Scientist: The target is a NusG-like N-terminal domain-containing protein from Pseudovibrio, with this sequence: MSTYHTHQPLERAGLIWVVCLVKPQAEQRAAAELSRAGLVGWCPLVSERRYWRRKRVMRVIEKPLLPRYVLAGVEWRKGKQISTALECESVIRVLSMSEDGRAMQVPLRDIRRIRELLVAARNRNNGRIPEAISVGEVMLVSLSHGEEKEITVTAVERDGKRVKGLISMLGINTPVTVGASKLRRGAA

The starting minibinder is: MSELDLIKALFLIILMKSLFKESKKKGKKPSKDEKKIIIDFFSELKKSGFSDEEIKRIIKFFLKR

Structure prediction before any mutation:
């Protein structure tokens, strides 16, 4: 799996970026509504690992970086209007400056910064085992010179790059920490 | 605290900076509705693992003249 969102249409000169308060759990729908209305809707997404109790497995899900808020890019030189965002069903209001009611604008450099950070975070994850490794799973660890041994996973470290487990050595279960890149699943 | 929690915190700081810019400059308080949005933002900071003390420092930073 390669990168998400490698295009950079969000950084076009001439976009004015505003912030929309949206209905709960309607962030991605609101971004789509904004786009259909002729604006540039952006709901920044993050990947999160979540344990599914019923299936006893870690899953990767995508969710909004910030609930309830969606960014709208407005091409004002093409006659697009901020008020168009208020015509979207999922948009409650556009955030405004307190005194004069003008829409709060997010500088393009801040939009760019957030996107770069999100892209970089996704890219660092792409070189890892894409499926969650479960505690209690038996996997094969690659040792020196092509040797493989079974490891029973006891923990996955918080960065997802290292795994703790038990390897049987000389009849004794030995705790070890290994790089996740050295693990593979045997044939099912 | 994950890298994504830090990115979320940066995003929130950027939005709060933009929201408070005019109030700080003129000394005016946020409106009732803006206070609600601010509370929503700080609730998300707590969910991301920020302590009450860290949140208070963020509030002081944005309200400091």
């Amino acid at each position: 799996m390669s990168t998400y969102h490698t295009h950079q249409p969000l950084e076009r000169a001439g976009l004015i970026w505003v912030v929309c308060l949206v209905k709960p759990q309607a962030e991605q729908r609101a971004a789509a509504e904004l786009s259909r209305a002729g604006l540039v809707g952006w709901c920044p997404l993050v990947s999160e690992r979540r344990y599914w109790r019923r299936k006893r497995v870690m899953r990767v899900i995508e969710k909004p970086l910030l609930p309830r808020y969606v960014l709208a890019g407005v091409e004002w030189r093409k006659g697009k209007q901020i008020s168009t965002a208020l015509e979207c069903e999922s948009v409650i209001r556009v955030l405004s400056m307190s005194e004069d009611g003008r829409a709060m604008q997010v500088p393009l450099r801040d939009i760019r910064r957030i996107r770069e950070l999100l892209v970089a975070a996704r890219n660092r994850n792409n070189g890892r085992i894409p499926e969650a490794i479960s505690v209690g799973e038996v996997m094969l660890v690659s040792l020196s010179h092509g040797e493989e041994k079974e490891i029973t996973v006891t923990a996955v470290e918080r960065d997802g790059k290292r795994v703790k487990g038990l390897i049987s050595m000389l009849g004794i279960n030995t705790p070890v920490t290994v790089g996740a890149s050295k693990l593979r699943r045997g044939a099912a | 605290m994950s890298e994504l929690d830090l990115i979320k915190a940066l995003f929130l700081i950027i939005l709060m900076k933009s929201l408070f810019k005019e109030s700080k400059k003129k000394g005016k308080k946020p409106s009732k509705d803006e206070k609600k949005i601010i509370i929503d933002f700080f609730s998300e900071l707590k969910k991301s693992g920020f302590s009450d003390e860290e949140i208070k420092r963020i509030i002081k930073f944005f309200l400091k003249r």

Colleague: All the structures and binding effects here are computed rather than measured, so they may be mistaken.

Scientist: What happens when the binder takes K8V, L12Y, E22R and E34T?

Colleague: That variant is predicted to bind worse, so the starting sequence remains the working design. Originally, binder Lys8 and Leu12 rest against target Leu65 and Leu66, Glu22 touches target Met97, and Glu34 hydrogen-bonds to the backbone of target Ser98. The variant has no reliable predicted placement, leaving the cause open.

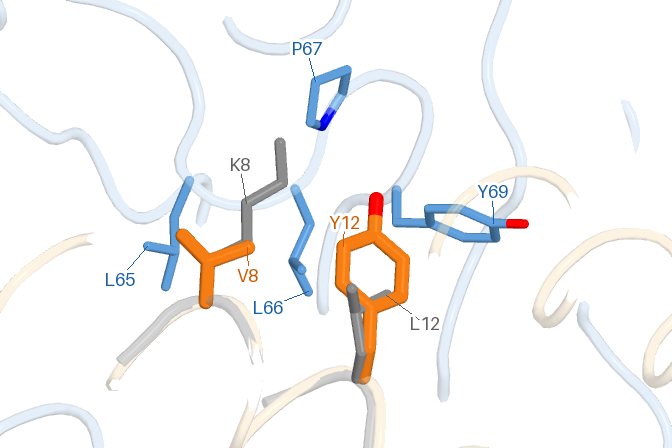
K8V and L12Y near target Leu65, Leu66 and Tyr69, with old side chains gray, new ones orange and target residues blue. Dashes in these pictures mark polar contacts in a single prediction; the discussion ignores those that don't recur across predictions.

Scientist: And I7W with F41W?

Colleague: A predicted loss. Binder Ile7 normally lies against target Leu117 and Leu118, and Phe41 against target Tyr69. Tryptophan may be too bulky at either site, but the variant's position is too uncertain to tell.

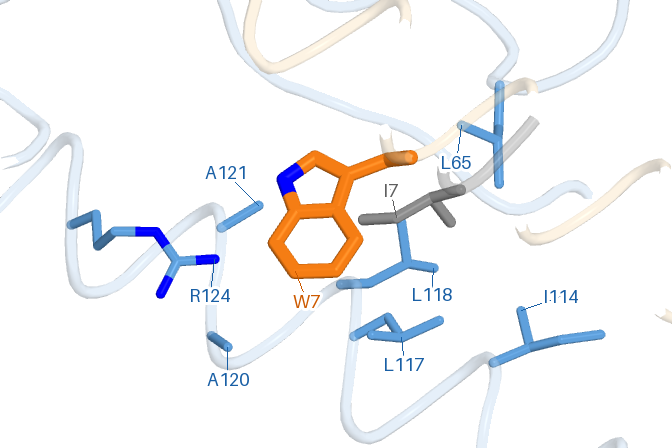
I7W near target Leu117, Leu118 and Ala121.

Scientist: How about I37D and I39A, both in the second helix?

Colleague: They bring a large predicted gain, and this becomes the working design. Binder Ile37 offers only nonpolar contact with target Tyr69 and Leu95. Asp37 keeps both neighbors while adding a hydrogen bond to Tyr69 and a salt bridge to target Arg93, whose positive charge suits a carboxylate. Binder Asp33 and Lys26 also gain hydrogen bonds, and Glu22 shifts from target Met97 to Met104. Residue 39 has no steady target contact either way, so Asp37 is the likelier cause, though it isn't tested alone.

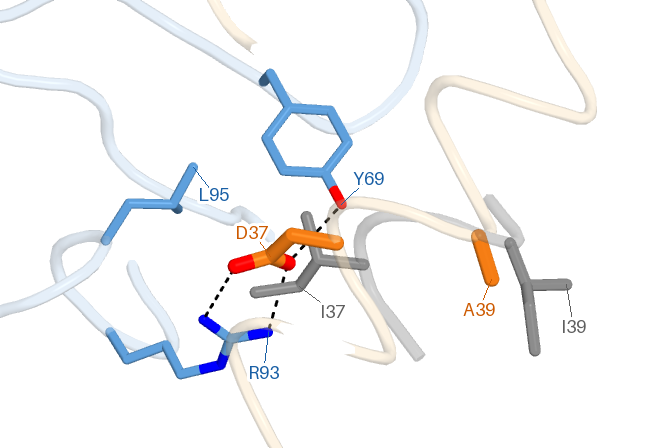
I37D and I39A, with target Tyr69, Arg93 and Leu95.

Scientist: What do E3D, L12E, L15Q and F41H do?

Colleague: They are expected to reduce affinity sharply. Binder Glu3 forms a salt bridge with target Arg124, Leu12 meets target Leu66, Leu15 grazes a nonpolar patch around target Val19, and Phe41 contacts target Tyr69. No dependable pose emerges, but putting polar groups against those greasy surfaces plausibly costs water contacts without compensation.

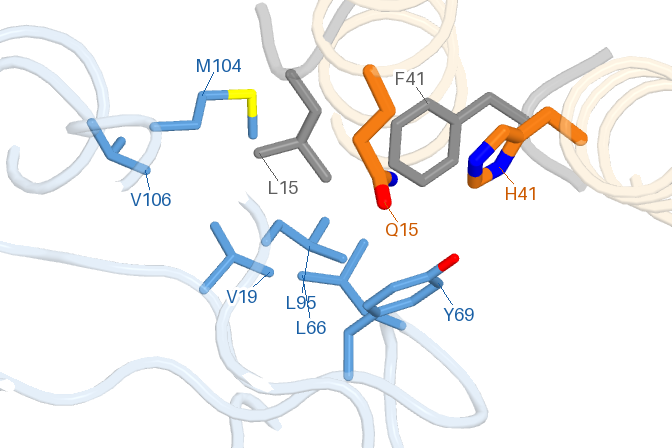
L15Q and F41H among target Val19, Leu66, Tyr69 and Met104.

Scientist: Suppose we make L12I, M16L, S18G and D40R.

Colleague: This variant is predicted to bind better and takes over as the working design. Binder Arg40, like Asp40, touches and hydrogen-bonds to target Tyr69, but its longer chain also reaches target Leu21. Ile12 keeps the contact with target Leu66, and residue 16 stays off the interface. Binder Leu15 settles against target Val19, and Phe41 gains target Leu66.

Scientist: Does it give anything up?

Colleague: Binder Gly18 loses serine's hydrogen bond to the backbone of target Gln105, Lys26 loses its own to target Ser96, and Arg40 sits near the like charges of target Arg68 and Arg93. Better nonpolar packing may outweigh these costs, but no single edit can be credited.

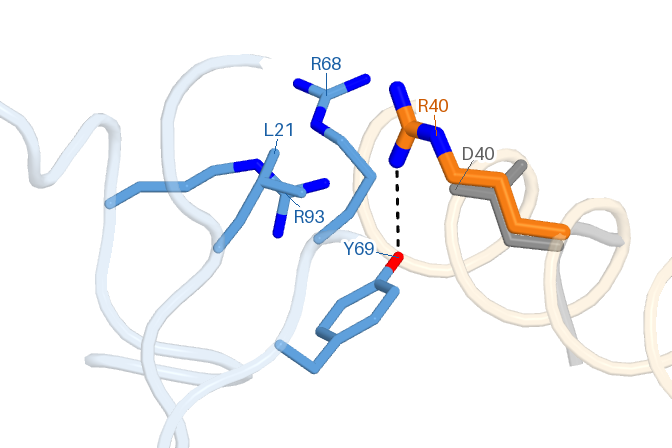
D40R beside target Leu21, Arg68, Tyr69 and Arg93.

Scientist: What about L4W and K8F?

Colleague: The pair is predicted to destabilize the complex. Binder Leu4 touches target Val46, whereas Trp4 spreads onto target Leu118, Ala121 and their neighbors and hydrogen-bonds to the backbone of target Ser47. Phe8 adds target Leu66 to lysine's contact with Leu65. Binder Leu15 loses target Val19, though, so the larger rings may unseat the helix farther along.

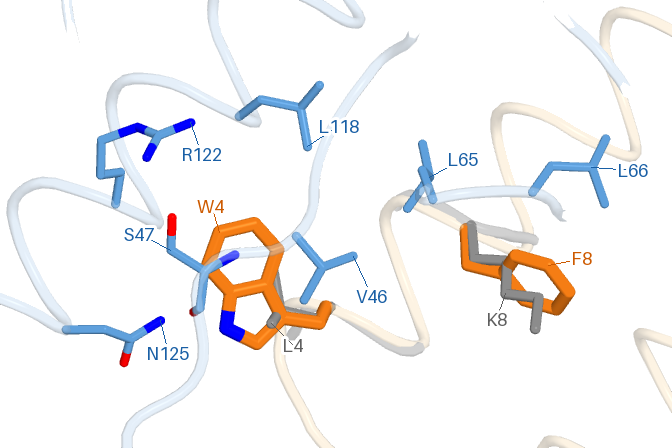
L4W and K8F with target Val46, Ser47, Leu65, Leu66 and Leu118.

Scientist: And L4I with L19M?

Colleague: Predicted binding is essentially unchanged, and the working design stays. Binder Ile4 still meets target Val46, and Met19 still meets target Met104. Similar nonpolar side chains seem to do the same job.

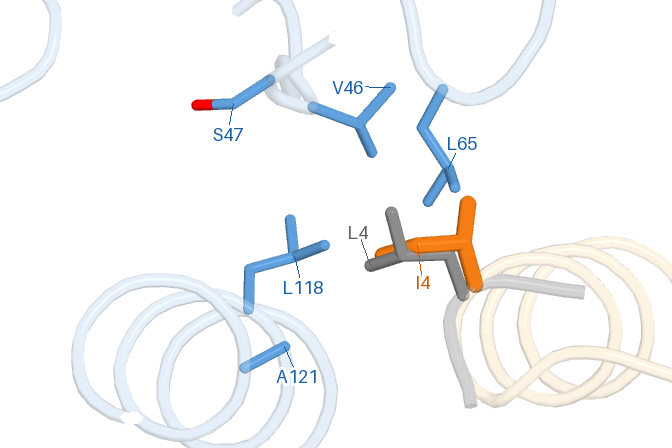
L4I near target Val46, Leu118 and Ala121.

Scientist: How does a variant with E3W, L4W, L15I and D37Y fare?

Colleague: It is expected to be a much weaker binder. Binder Trp3 touches target Arg124 but cannot form glutamate's salt bridge. Tyr37 keeps target Leu95 while losing aspartate's bonds to target Tyr69 and Arg93. Trp4 again broadens its contact and Ile15 retains target Val19, but binder Leu10, Glu22 and Asp33 lose contacts. Giving up the charge pairs is a plausible cause.

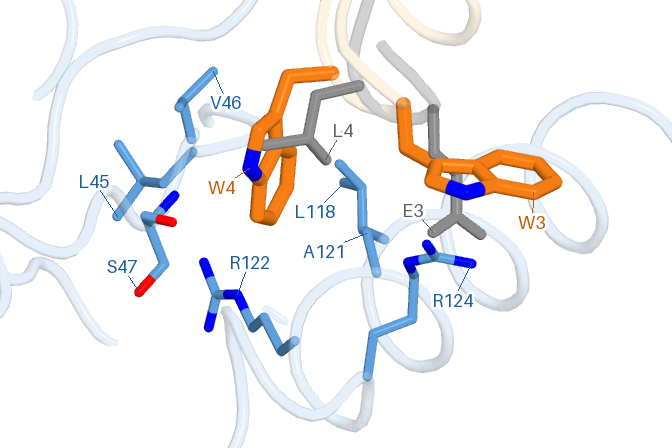
L4W and E3W near target Val46, Ser47, Ala121 and Arg124.

Scientist: What comes of E3L, K8R, L15K and F41W?

Colleague: A large predicted loss. The variant cannot be placed with confidence, so only the old contacts offer clues. Binder Leu3 cannot pair with target Arg124, and Lys15 puts a charge where leucine meets target Val19. Arg8 and Trp41 also enlarge side chains that lie against target Leu65 and Leu66, respectively.

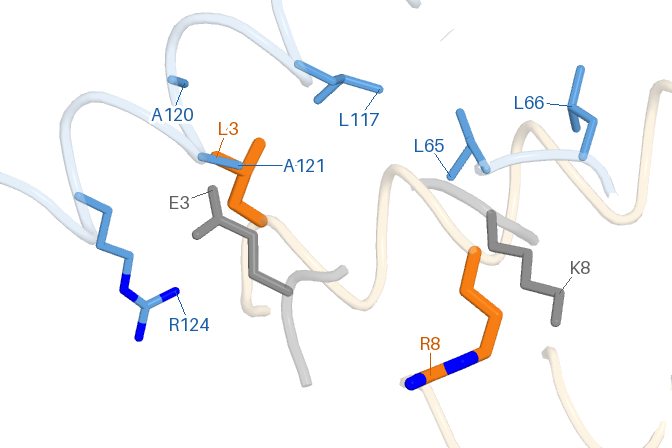
E3L and K8R near target Leu65, Leu66 and Arg124.

Scientist: And I14M together with L15K?

Colleague: That is predicted to bind far worse, again without a trustworthy pose. In the working design, binder Ile14 contacts target Asp110 and Ile114, beside Leu15 on target Val19. Methionine stays nonpolar, so I suspect the cost of burying lysine's charge, though the edits aren't separated.

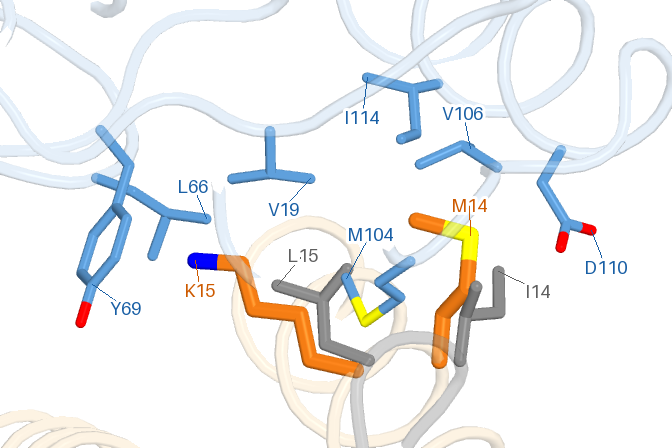
L15K and I14M with target Val19, Met104, Asp110 and Ile114.

Scientist: What is the effect of L4F and D33A?

Colleague: There is no clear predicted change, so neither is carried forward. Binder Phe4 reaches beyond target Val46 to Leu118 and Ala121. Ala33 loses the salt bridge to target Arg93 but keeps its backbone hydrogen bond there, since that needs no particular side chain. Either both effects are small or they cancel.

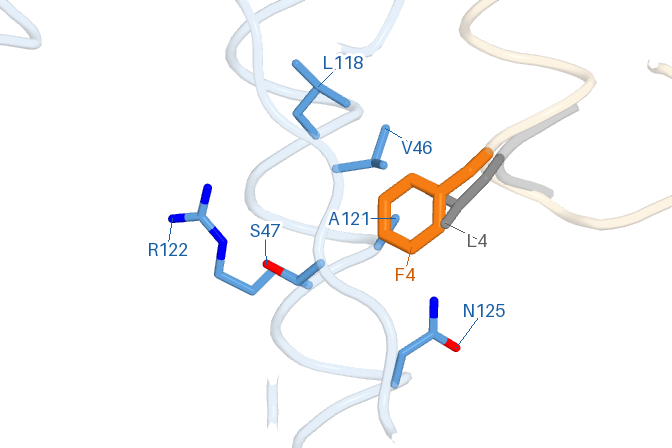
L4F beside target Val46, Leu118 and Ala121.

Scientist: How about I12L, E22F, K26L and D37Y?

Colleague: The set is predicted to destabilize the complex greatly, and its placement is uncertain. Binder residue 12 simply returns to leucine, which also contacts target Leu66 in earlier designs. Glu22 and Lys26, both near target Ser96, become hydrophobic. Tyr37 again removes the carboxylate that links target Tyr69 and Arg93, which may matter most.

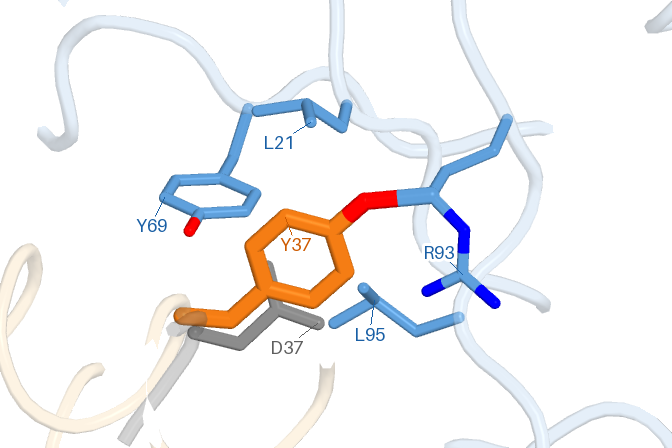
D37Y with target Leu21, Tyr69, Arg93 and Leu95.

Scientist: What if the edits are F11L, L15I, E34D and D37T?

Colleague: Expected affinity falls steeply. Binder Phe11 spans target Pro44, Leu65, Leu66, Leu71 and Ile114, while the smaller Leu11 keeps only Leu65 and Leu66. Ile15 moves from target Val19 to Tyr69. Thr37 touches Tyr69 without aspartate's hydrogen bond or salt bridge, and Asp34 trades a hydrogen bond with target Ser96 for a salt bridge with Arg93. That new pairing apparently cannot offset the lost contacts.

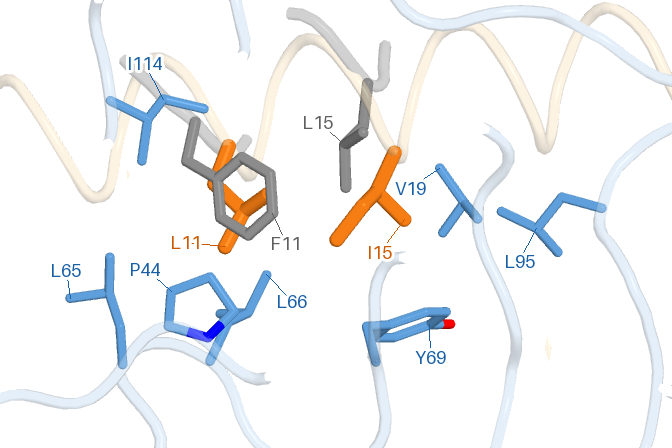
F11L and L15I among target Val19, Pro44, Leu65, Leu66, Tyr69 and Ile114.

Scientist: And I12V with L19F?

Colleague: This is expected to be a weaker binder. Binder Val12 still touches target Leu66, and Phe19 adds target Leu95 to leucine's contact with Met104. However, binder Leu15 loses target Val19 and Glu22 loses Met104. The ring may displace its neighbors, or valine may fill its site less well.

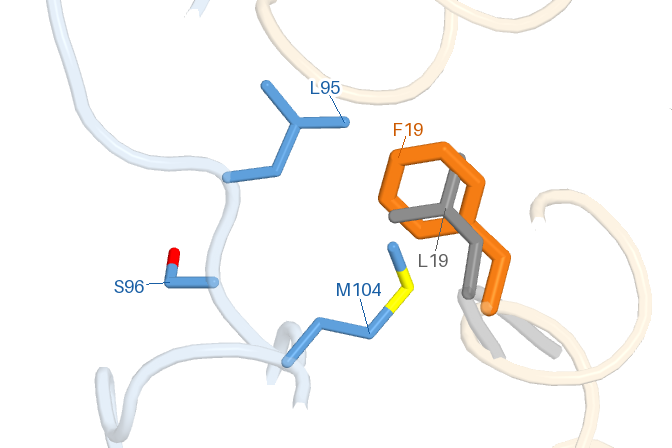
L19F near target Leu95, Ser96 and Met104.

Scientist: What happens with K8M, F11A, I14Y and K26T?

Colleague: The predicted loss is large, and no convincing pose remains. Binder Ala11 removes the ring that fills the target's hydrophobic patch, probably leaving a gap, while Tyr14 adds bulk where isoleucine meets target Asp110 and Ile114. The effects of replacing binder Lys8, against target Leu65, and Lys26, which only brushes target Ser96, can't be separated out.

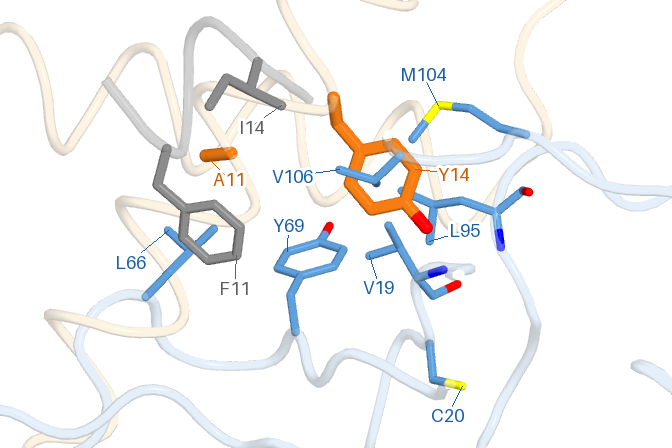
F11A and I14Y laid onto the working design's pose, with target Val19, Leu66, Tyr69 and Met104.

Scientist: Which design comes out best overall?

Colleague: The one carrying L12I, M16L, S18G, I37D, I39A and D40R, which has a confidently modelled interface and is predicted to bind far better than the start. Its sequence is: MSELDLIKALFIIILLKGLFKESKKKGKKPSKDEKKDIARFFSELKKSGFSDEEIKRIIKFFLKR

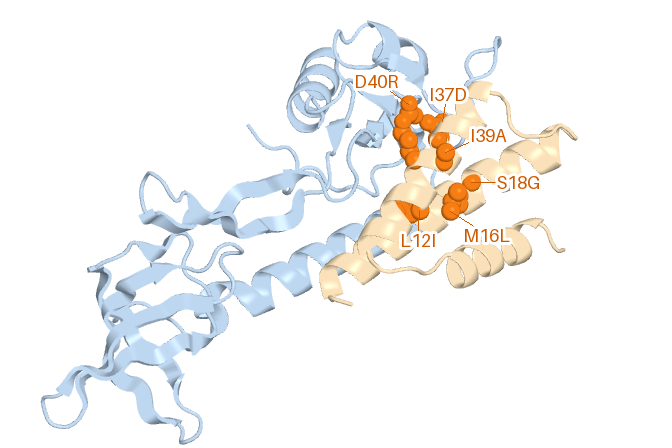
The whole final complex, with the target pale blue, the binder pale orange and side chains that differ from the start as orange spheres.

Scientist: So what does this target want from a binder?

Colleague: The predictions favor a nonpolar face on the binder's first helix. Phe11 is its center, with aliphatic side chains at 7, 12, 14, 15 and 19 covering target Leu117, Leu66, Ile114, Val19 and Met104, respectively. Position 4 tolerates leucine, isoleucine or phenylalanine. On the second helix, they favor Asp37 bonding to target Tyr69 and Arg93, with Arg40 and Phe41 also against Tyr69. Binder Glu3 supplies a salt bridge to target Arg124, while the one from Asp33 looks more dispensable.

The predictions argue against shrinking binder Phe11, putting polar or charged groups at 15, replacing Asp37, or introducing tryptophan at 3, 4, 7 or 41. These lessons come from combined edits, so each is an inference, but extra contact from a larger side chain does not by itself bring a predicted gain.